The target is the ribonuclease P protein component from Desulfurella: MGNLKFDFERINKSKEFTYLYNEGRRYVSVFFIVFLKKDASYAKRVGVVASKKIGKAVLRNKAKRRMKEVMRLSKEYIKAGTSIVLVARKPVITADFKLLIETFQNILEKFYQYEDNKQNS

The starting binder is a nanobody, numbered sequentially along its chain: QVKLEESGGGSVQAGGSLRLSCAASGHIDNPLAWGWFRQVPGKEREGVARIFVSRGTTWYADSVRDRFTISQDNAKNTVYLQMNSLKLEDTAIYYCTLLGFYVDGDPSNLLVWGQGTQVTVSS

The two are predicted to dock like this:
């Protein structure tokens, strides 16, 4: 994760990605798919994925860098014990960066509203 | 299925004003942002203005800043574009958009476009 290590724990094991794909809540946007799960830990765990469907390595690396930066700039919106995986879609590579940030932060708000309502019901 | 319908276009002399409206109908899942784009025939579409549904944060292209104002009425699922001090170069087809996201299902209507409304500015 490079620049994320000061604020986040890295998701880098296949088992951890698979867990989030199966057990996390899935949010789909034009730019990326977000998998979110909350637990009782103190950690904020993050991962990014850009498959071969995105294109060659240069494009995949660009997608990953942009998604990492979105998460870095959103760190104060991410609560403790949250695990996050962003899966790139092609438009993430060229989209207006403020739009990416707002999209991600709105998804986080929806997720935490869902989590709060689940606890109260 | 979400559908967008623009209205309020027409002809106006330079220096005049127009107000565009765009109403959404159908089921809207998690609306994120309204947008206005414009296109001069033979050229690529360009973004004009955007407003985020939840926070009301706006963005404007430099060419329209301080002349155009985007606003929303979420109770009516409607976005507006107030265009003041119109110039010849504002002549274009104007399109509204609605951007959203989807939860735990197949994505549909993540980005919806209207059919467009003509704005013509004459001297």
């Amino acid at each position: 994760m490079g620049n994320l290590k000061f604020d986040f724990e890295r998701i880098n094991k296949s088992k951890e990605f698979t867990y989030l794909y199966n057990e996390g809540r899935r949010y789909v946007s034009v730019f990326f798919i977000v998998f979110l799960k909350k637990d009782a830990s103190y950690a904020k765990r993050v991962g990014v994925v850009a498959s071969k469907k995105i294109g060659k390595a240069v494009l995949r690396n660009k997608a990953k860098r942009r998604m990492k930066e979105v998460m870095r700039l959103s760190k104060e919106y991410i609560k403790a014990g949250t695990s996050i995986v962003l899966v790139a879609r092609k438009p993430v590579i060229t989209a207006d960066f403020k739009l990416l940030i707002e999209t991600f932060q709105n998804i986080l708000e929806k997720f935490y509203q869902y989590e709060d309502n689940k606890q109260n019901s | 299925q979400v559908k967008l319908e623009e209205s309020g276009g027409g002809s106006v002399q330079a220096g005049g004003s127009l107000r565009l409206s765009c109403a959404a109908s159908g089921h809207i899942d998690n609306p994120l942002a309204w947008g206005w784009f414009r296109q001069v025939p033979g050229k690529e579409r360009e973004g004009v203005a955007r407003i985020f549904v939840s926070r009301g944060t706006t963005w404007y292209a430099d060419s329209v800043r301080d002349r155009f104002t985007i606003s929303q009425d979420n109770a009516k699922n409607t976005v507006y574009l107030q265009m003041n001090s119109l110039k010849l170069e504002d002549t274009a087809i104007y399109y509204c958009t609605l951007l959203g996201f989807y939860v735990d299902g197949d994505p549909s209507n993540l980005l919806v476009w209207g059919q467009g409304t003509q704005v013509t500015v004459s001297s």

All structures and effects on binding described here are computational predictions, not measurements.

What is the verdict on Leu99Gly, with the starting nanobody as the baseline? The binder's Leu99, in CDR3, rests against the target's Val30, Phe31 and Leu99.

Result: Predicted to be strongly detrimental. The variant cannot be placed on the target with confidence. Glycine removes the side chain that covers this hydrophobic patch and also makes the backbone more flexible, and either could explain the loss. The leucine stays.

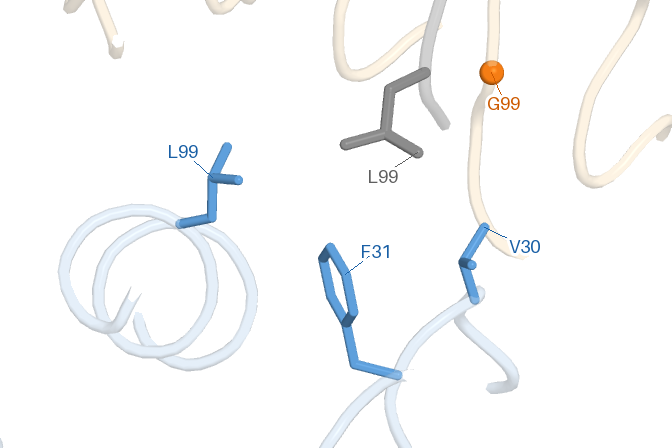
Leu99Gly beside the target's Val30, Phe31 and Leu99, with the old side chain in gray, the new in orange and target residues in blue. Dashes in these pictures mark polar contacts in a single prediction; some don't hold up in repeat predictions, and the text doesn't count them.

Does Phe101Met raise, lower or preserve binding? The binder's Phe101, in CDR3, lies between the target's Tyr27 and Ser29 on one side and the helix residues Asn106, Ile107 and Lys110 on the other.

Result: Lowers it, by prediction. Methionine reaches only Ile107 and Lys110, and the binder's Leu99 loses touch with the target's Leu99. A slim, flexible chain probably cannot span this site as a flat ring does, so phenylalanine is retained.

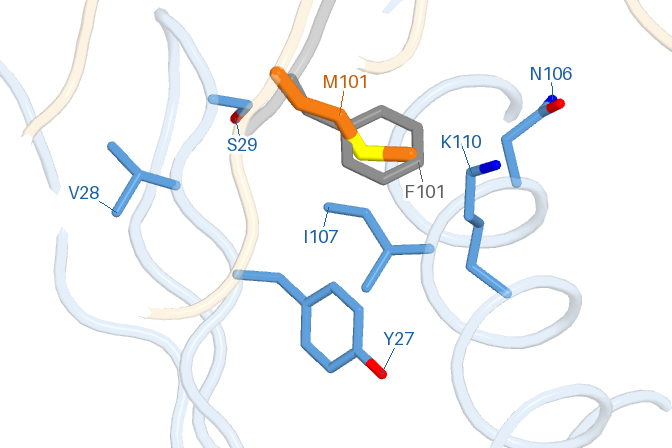
Phe101Met among the target's Tyr27, Ser29, Asn106, Ile107 and Lys110.

In which direction does Tyr102Ser shift affinity? The binder's Tyr102, in CDR3, forms a backbone-to-backbone hydrogen bond with Val28 in a target strand.

Result: Sharply upward; predicted affinity rises. Serine keeps the same bond and adds nothing, so the contacts do not explain the gain. The bulky ring may have been awkward to accommodate beside the strand. This design becomes the baseline.

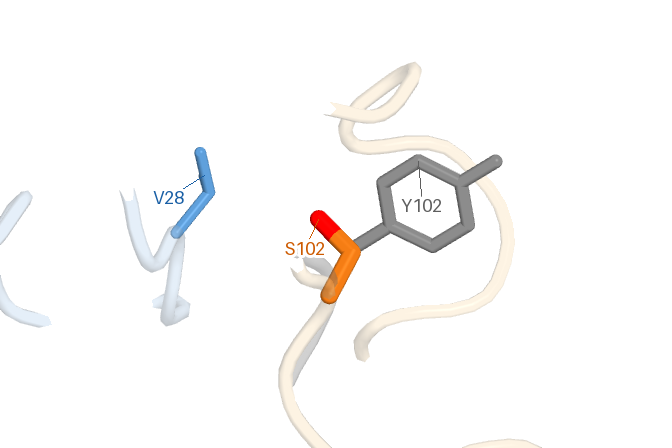
Tyr102Ser next to the target's Val28.

What is the verdict on Asp104Glu? The binder's Asp104, further along CDR3, hydrogen-bonds through its backbone to the backbone of the target's Arg26.

Result: Neutral in the prediction. The bond survives, and the longer glutamate leans on the target's Arg25 while the binder's Val103 loses that contact. One contact seems simply to replace another, and the baseline keeps aspartate.

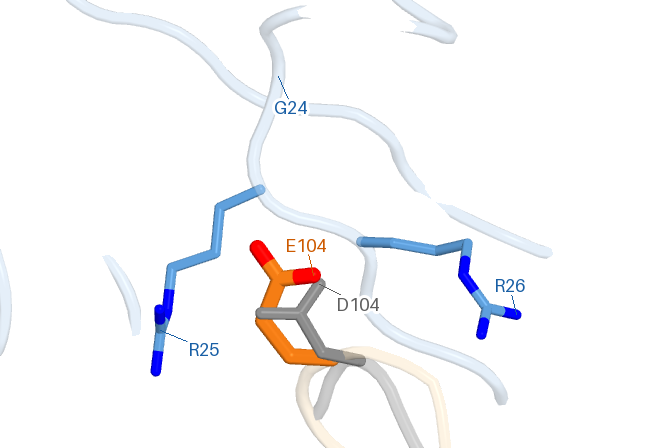
Asp104Glu near the target's Gly24, Arg25 and Arg26.

Does Leu32Ile raise, lower or preserve binding? The binder's Leu32, in CDR1, sits against Thr103 and Asn106 of the target helix.

Result: Raises it, as modelled. Isoleucine touches only Thr103, so the gain does not come from wider contact. It is just as hydrophobic as leucine but branches closer to the backbone, which may fit the helix surface better or steady the loop. Ile32 joins Ser102 in the baseline.

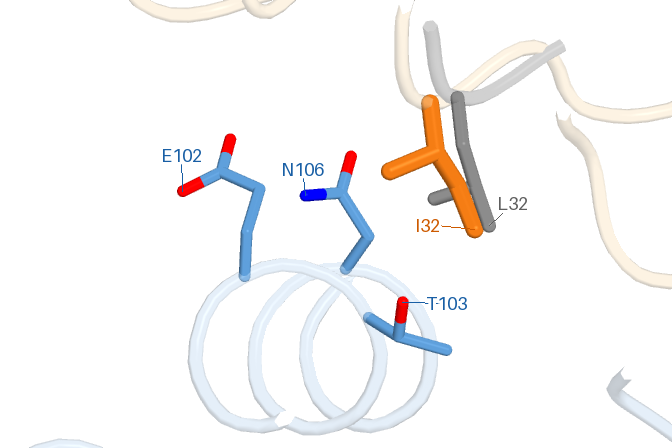
Leu32Ile facing the target's Glu102, Thr103 and Asn106.

Which way does Ser102Asn move affinity? The binder's Ser102 holds the target's Val28 by a backbone hydrogen bond.

Result: Neither way; predicted affinity is about the same. Asparagine keeps the bond and also lies against Val28, with no evident benefit. The main chain probably does the useful work here, and serine remains.

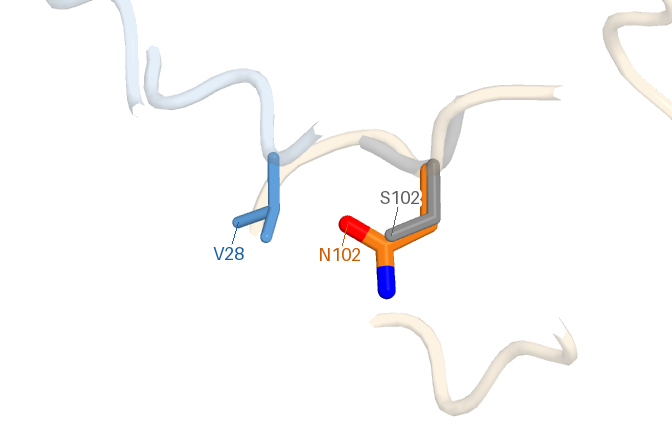
Ser102Asn alongside the target's Val28.

What is the verdict on Ile32Gln? The binder's Ile32 presents a branched hydrocarbon side chain to the target's Thr103.

Result: Computed to be strongly detrimental. Glutamine contacts Asn106 instead of Thr103, and the binder's Arg50 newly meets the target's Leu99. A flexible chain ending in a polar amide is probably a poor replacement for compact nonpolar packing against the helix. Isoleucine is kept.

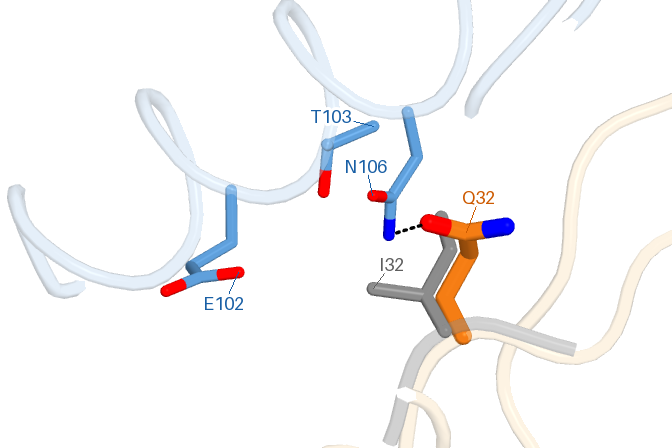
Ile32Gln with the target's Glu102, Thr103 and Asn106.

Does Ala33Arg/Ser54Asp/Leu110Ile raise, lower or preserve binding? In the binder, Ala33 of CDR1 grazes the target's Leu99, Ser54 of CDR2 hydrogen-bonds to the target's Glu102, and Leu110 of CDR3 covers the target's Val28, Ser29 and Val30.

Result: Lowers it greatly, according to the prediction, and no reliable bound arrangement emerges. Arginine may crowd a spot that held only a methyl group, aspartate may repel Glu102, and isoleucine may fit its patch differently. Their effects cannot be separated, and none is carried forward.

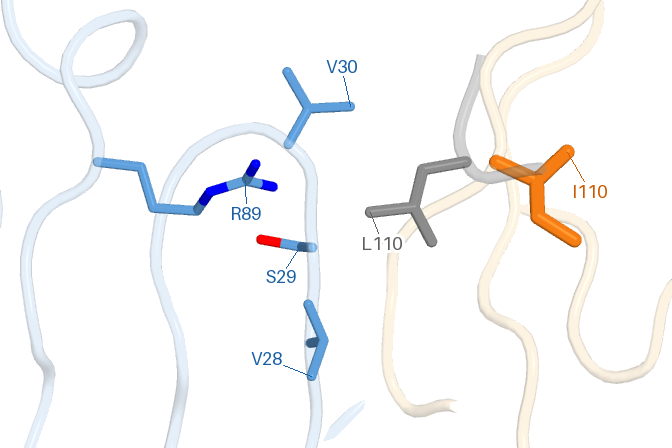
Leu110Ile near the target's Val28, Ser29, Val30 and Arg89, with the variant laid onto the baseline's pose.

In which direction does Phe101Val shift affinity? The ring of the binder's Phe101 bridges from the target's Tyr27 and Ser29 to Asn106, Ile107 and Lys110.

Result: Steeply downward; predicted affinity drops. Valine retains only Tyr27 and Ile107. Elsewhere, the binder's Ile32 slips from the target's Thr103 to Asn106, its Phe52 loses the target's Lys98, and its Asn30 gains the target's Lys110. Taken with the methionine design, this suggests that the site needs the size and shape of a ring as well as hydrophobicity. Phe101 stays.

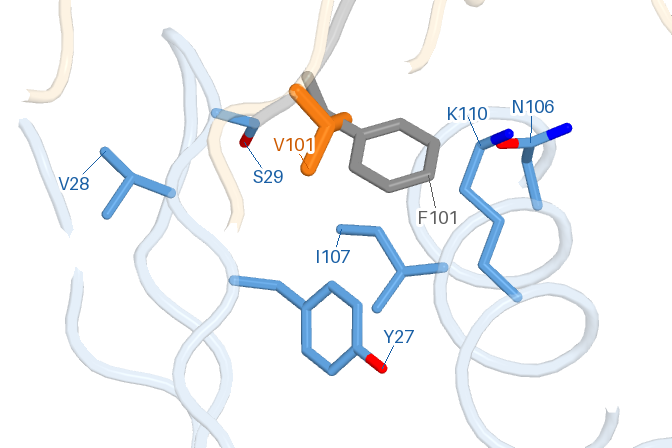
Phe101Val amid the target's Tyr27, Ser29, Asn106, Ile107 and Lys110.

What is the verdict on Ser102Thr? The binder's Ser102 still engages the target only through its backbone bond to Val28.

Result: Predicted to be neutral. Threonine makes the same bond, and its extra methyl group finds no new partner. Serine, asparagine and threonine appear interchangeable here, so the baseline is unchanged.

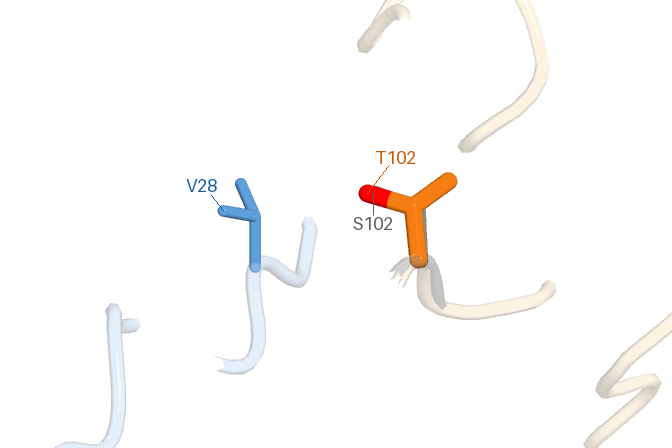
Ser102Thr beside the target's Val28.

Does Ser54Thr raise, lower or preserve binding? The binder's Ser54, in CDR2, makes a hydrogen bond with Glu102 on the target helix.

Result: Preserves it, as modelled. Threonine bonds to the target's Asn106 instead, one helical turn away. Both side chains carry a hydroxyl, and exchanging one polar partner for another seems to be an even trade. Serine is retained.

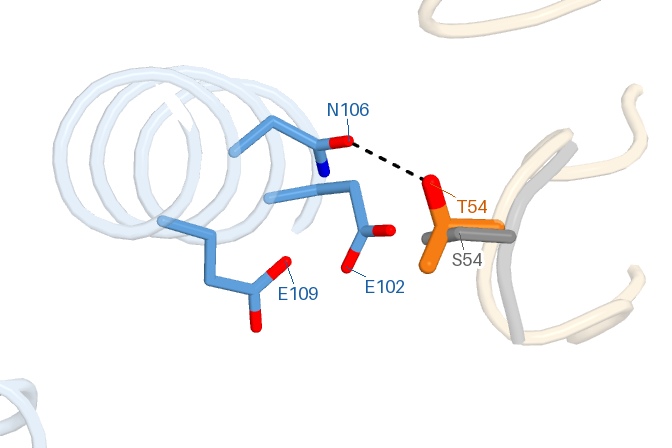
Ser54Thr near the target's Glu102, Asn106 and Glu109.

Which way does Phe52Met move affinity? The binder's Phe52, in CDR2, lies across the target's Lys98, Leu99 and Glu102.

Result: Downward; affinity is expected to drop. Methionine keeps Leu99 and Glu102 but loses Lys98, and a new contact between the binder's Arg50 and the target's Leu99 does not compensate. The broad ring probably covers the leucine and the hydrocarbon stems of its charged neighbours more fully. Phenylalanine remains.

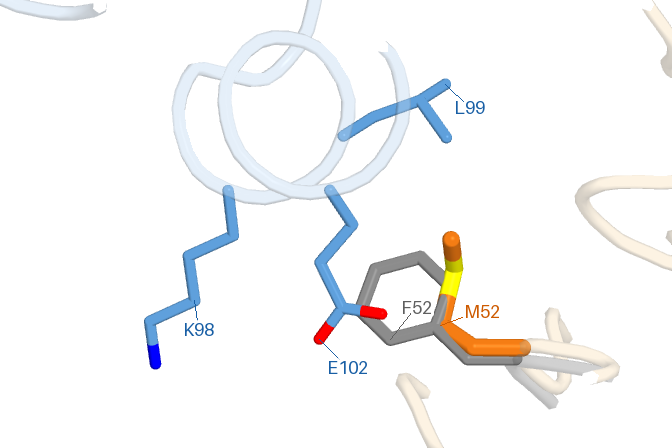
Phe52Met against the target's Lys98, Leu99 and Glu102.

What is the verdict on Ile32Ala? The binder's Ile32 is nestled against the target's Thr103.

Result: Strongly detrimental in the prediction. Alanine loses Thr103 and only brushes Asn106. The binder's CDR2 contacts change too: Phe52 loses the target's Lys98 and Arg55 stops resting against Glu102, while Arg50 gains the target's Leu99 and Ser54 bonds to Glu109. Since both alanine and glutamine fare poorly, position 32 seems to need nonpolar bulk, perhaps to help seat the neighbouring loop. Isoleucine stays.

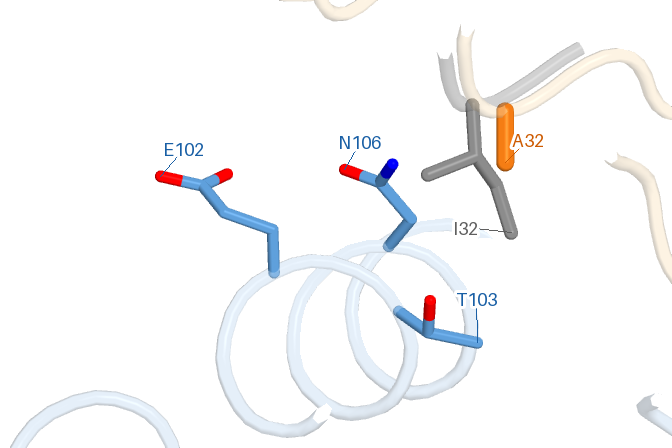
Ile32Ala opposite the target's Glu102, Thr103 and Asn106.

Does Asp104Asn raise, lower or preserve binding? The binder's Asp104 pairs its backbone with the target's Arg26 and carries a negative charge close to Arg25.

Result: Preserves it, by prediction. The backbone bond persists with the neutral amide in place. Neither removing the charge nor lengthening the side chain to glutamate has much effect, which suggests that this position works mainly through its main chain. The baseline keeps aspartate.

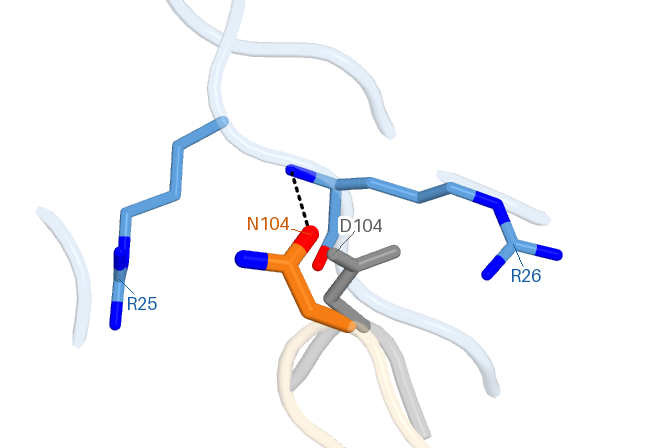
Asp104Asn by the target's Arg25 and Arg26.

In which direction does Gly100Arg/Ser102Leu/Pro107Leu shift affinity? All three positions lie in the binder's CDR3, where Gly100 has no consistent target partner, Ser102 makes the backbone bond to the target's Val28, and Pro107 only skims the target's Val28 and Arg89.

Result: Upward; predicted affinity rises. Arg100 still has no regular partner, Leu102 keeps the backbone bond, and Leu107 settles against Val28 and Arg89. The binder's Ile32 also gains contact with the target's Glu102. Fuller packing at 107 is a plausible reason, but no substitution here is tested alone, so the credit belongs to the set. All three enter the baseline.

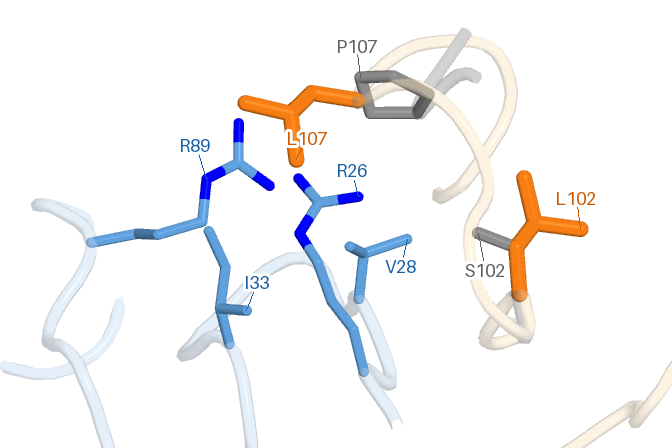
Ser102Leu and Pro107Leu with the target's Arg26, Val28, Ile33 and Arg89.

What is the verdict on Phe52Tyr/Val103Pro/Leu110Asp? The binder's Phe52 covers the target's Lys98, Leu99 and Glu102, its Val103 touches the target's Arg25, Tyr27 and Lys110, and its Leu110 lies over the target's Val28, Ser29 and Val30.

Result: Computed to be strongly detrimental, with no trustworthy placement on the target. Proline could distort the stretch that pairs with the target strand, aspartate brings a charge to a largely nonpolar patch, and tyrosine adds a hydroxyl that may lack room. The blame cannot be assigned to any one, and the baseline stands.

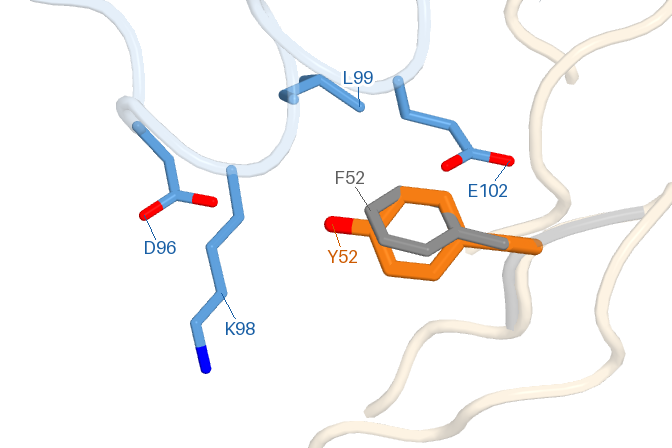
Phe52Tyr near the target's Asp96, Lys98, Leu99 and Glu102, with the variant laid onto the baseline's pose.

The best design overall carries Leu32Ile/Gly100Arg/Tyr102Leu/Pro107Leu, has a confidently modelled interface and is predicted to bind far better than the starting nanobody: QVKLEESGGGSVQAGGSLRLSCAASGHIDNPIAWGWFRQVPGKEREGVARIFVSRGTTWYADSVRDRFTISQDNAKNTVYLQMNSLKLEDTAIYYCTLLRFLVDGDLSNLLVWGQGTQVTVSS

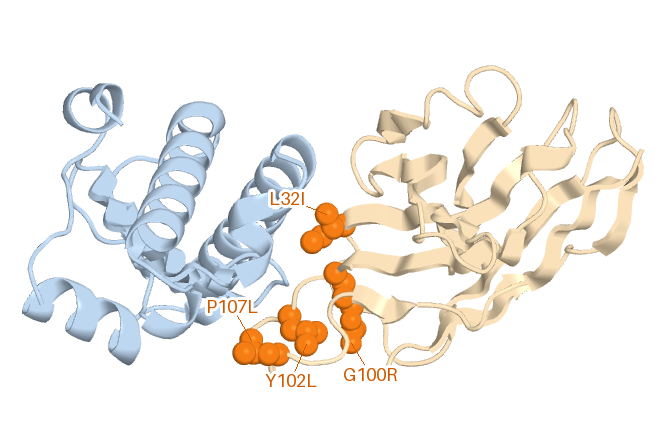
The final complex, with the target in pale blue, the binder in pale orange and the side chains that differ from the start as orange spheres.

The predictions favor a binder that grips both the target's strand and loop from Arg25 to Phe31 and its helix from Lys98 to Lys110. In CDR3, that means leucine at 99 over the target's Val30 and Phe31, and phenylalanine at 101 spanning strand and helix. Along the helix, they favor isoleucine at binder position 32 and phenylalanine at 52. In the best design, the binder's Val103, Leu107 and Leu110 add nonpolar contact, while its Arg50 and Arg55 form salt bridges with the target's Asp96 and Glu102, although none of these is tested alone.

Binder positions 102 and 104 supply backbone bonds to the target's Val28 and Arg26 and allow more choice. Serine, asparagine and threonine all suit 102, as does leucine in the best design's combination. Aspartate, glutamate and asparagine all suit 104, and either serine or threonine serves at 54. The predictions argue against tyrosine at 102, glycine at 99, a tiny or polar side chain at 32, and giving up the ring at 52 or 101.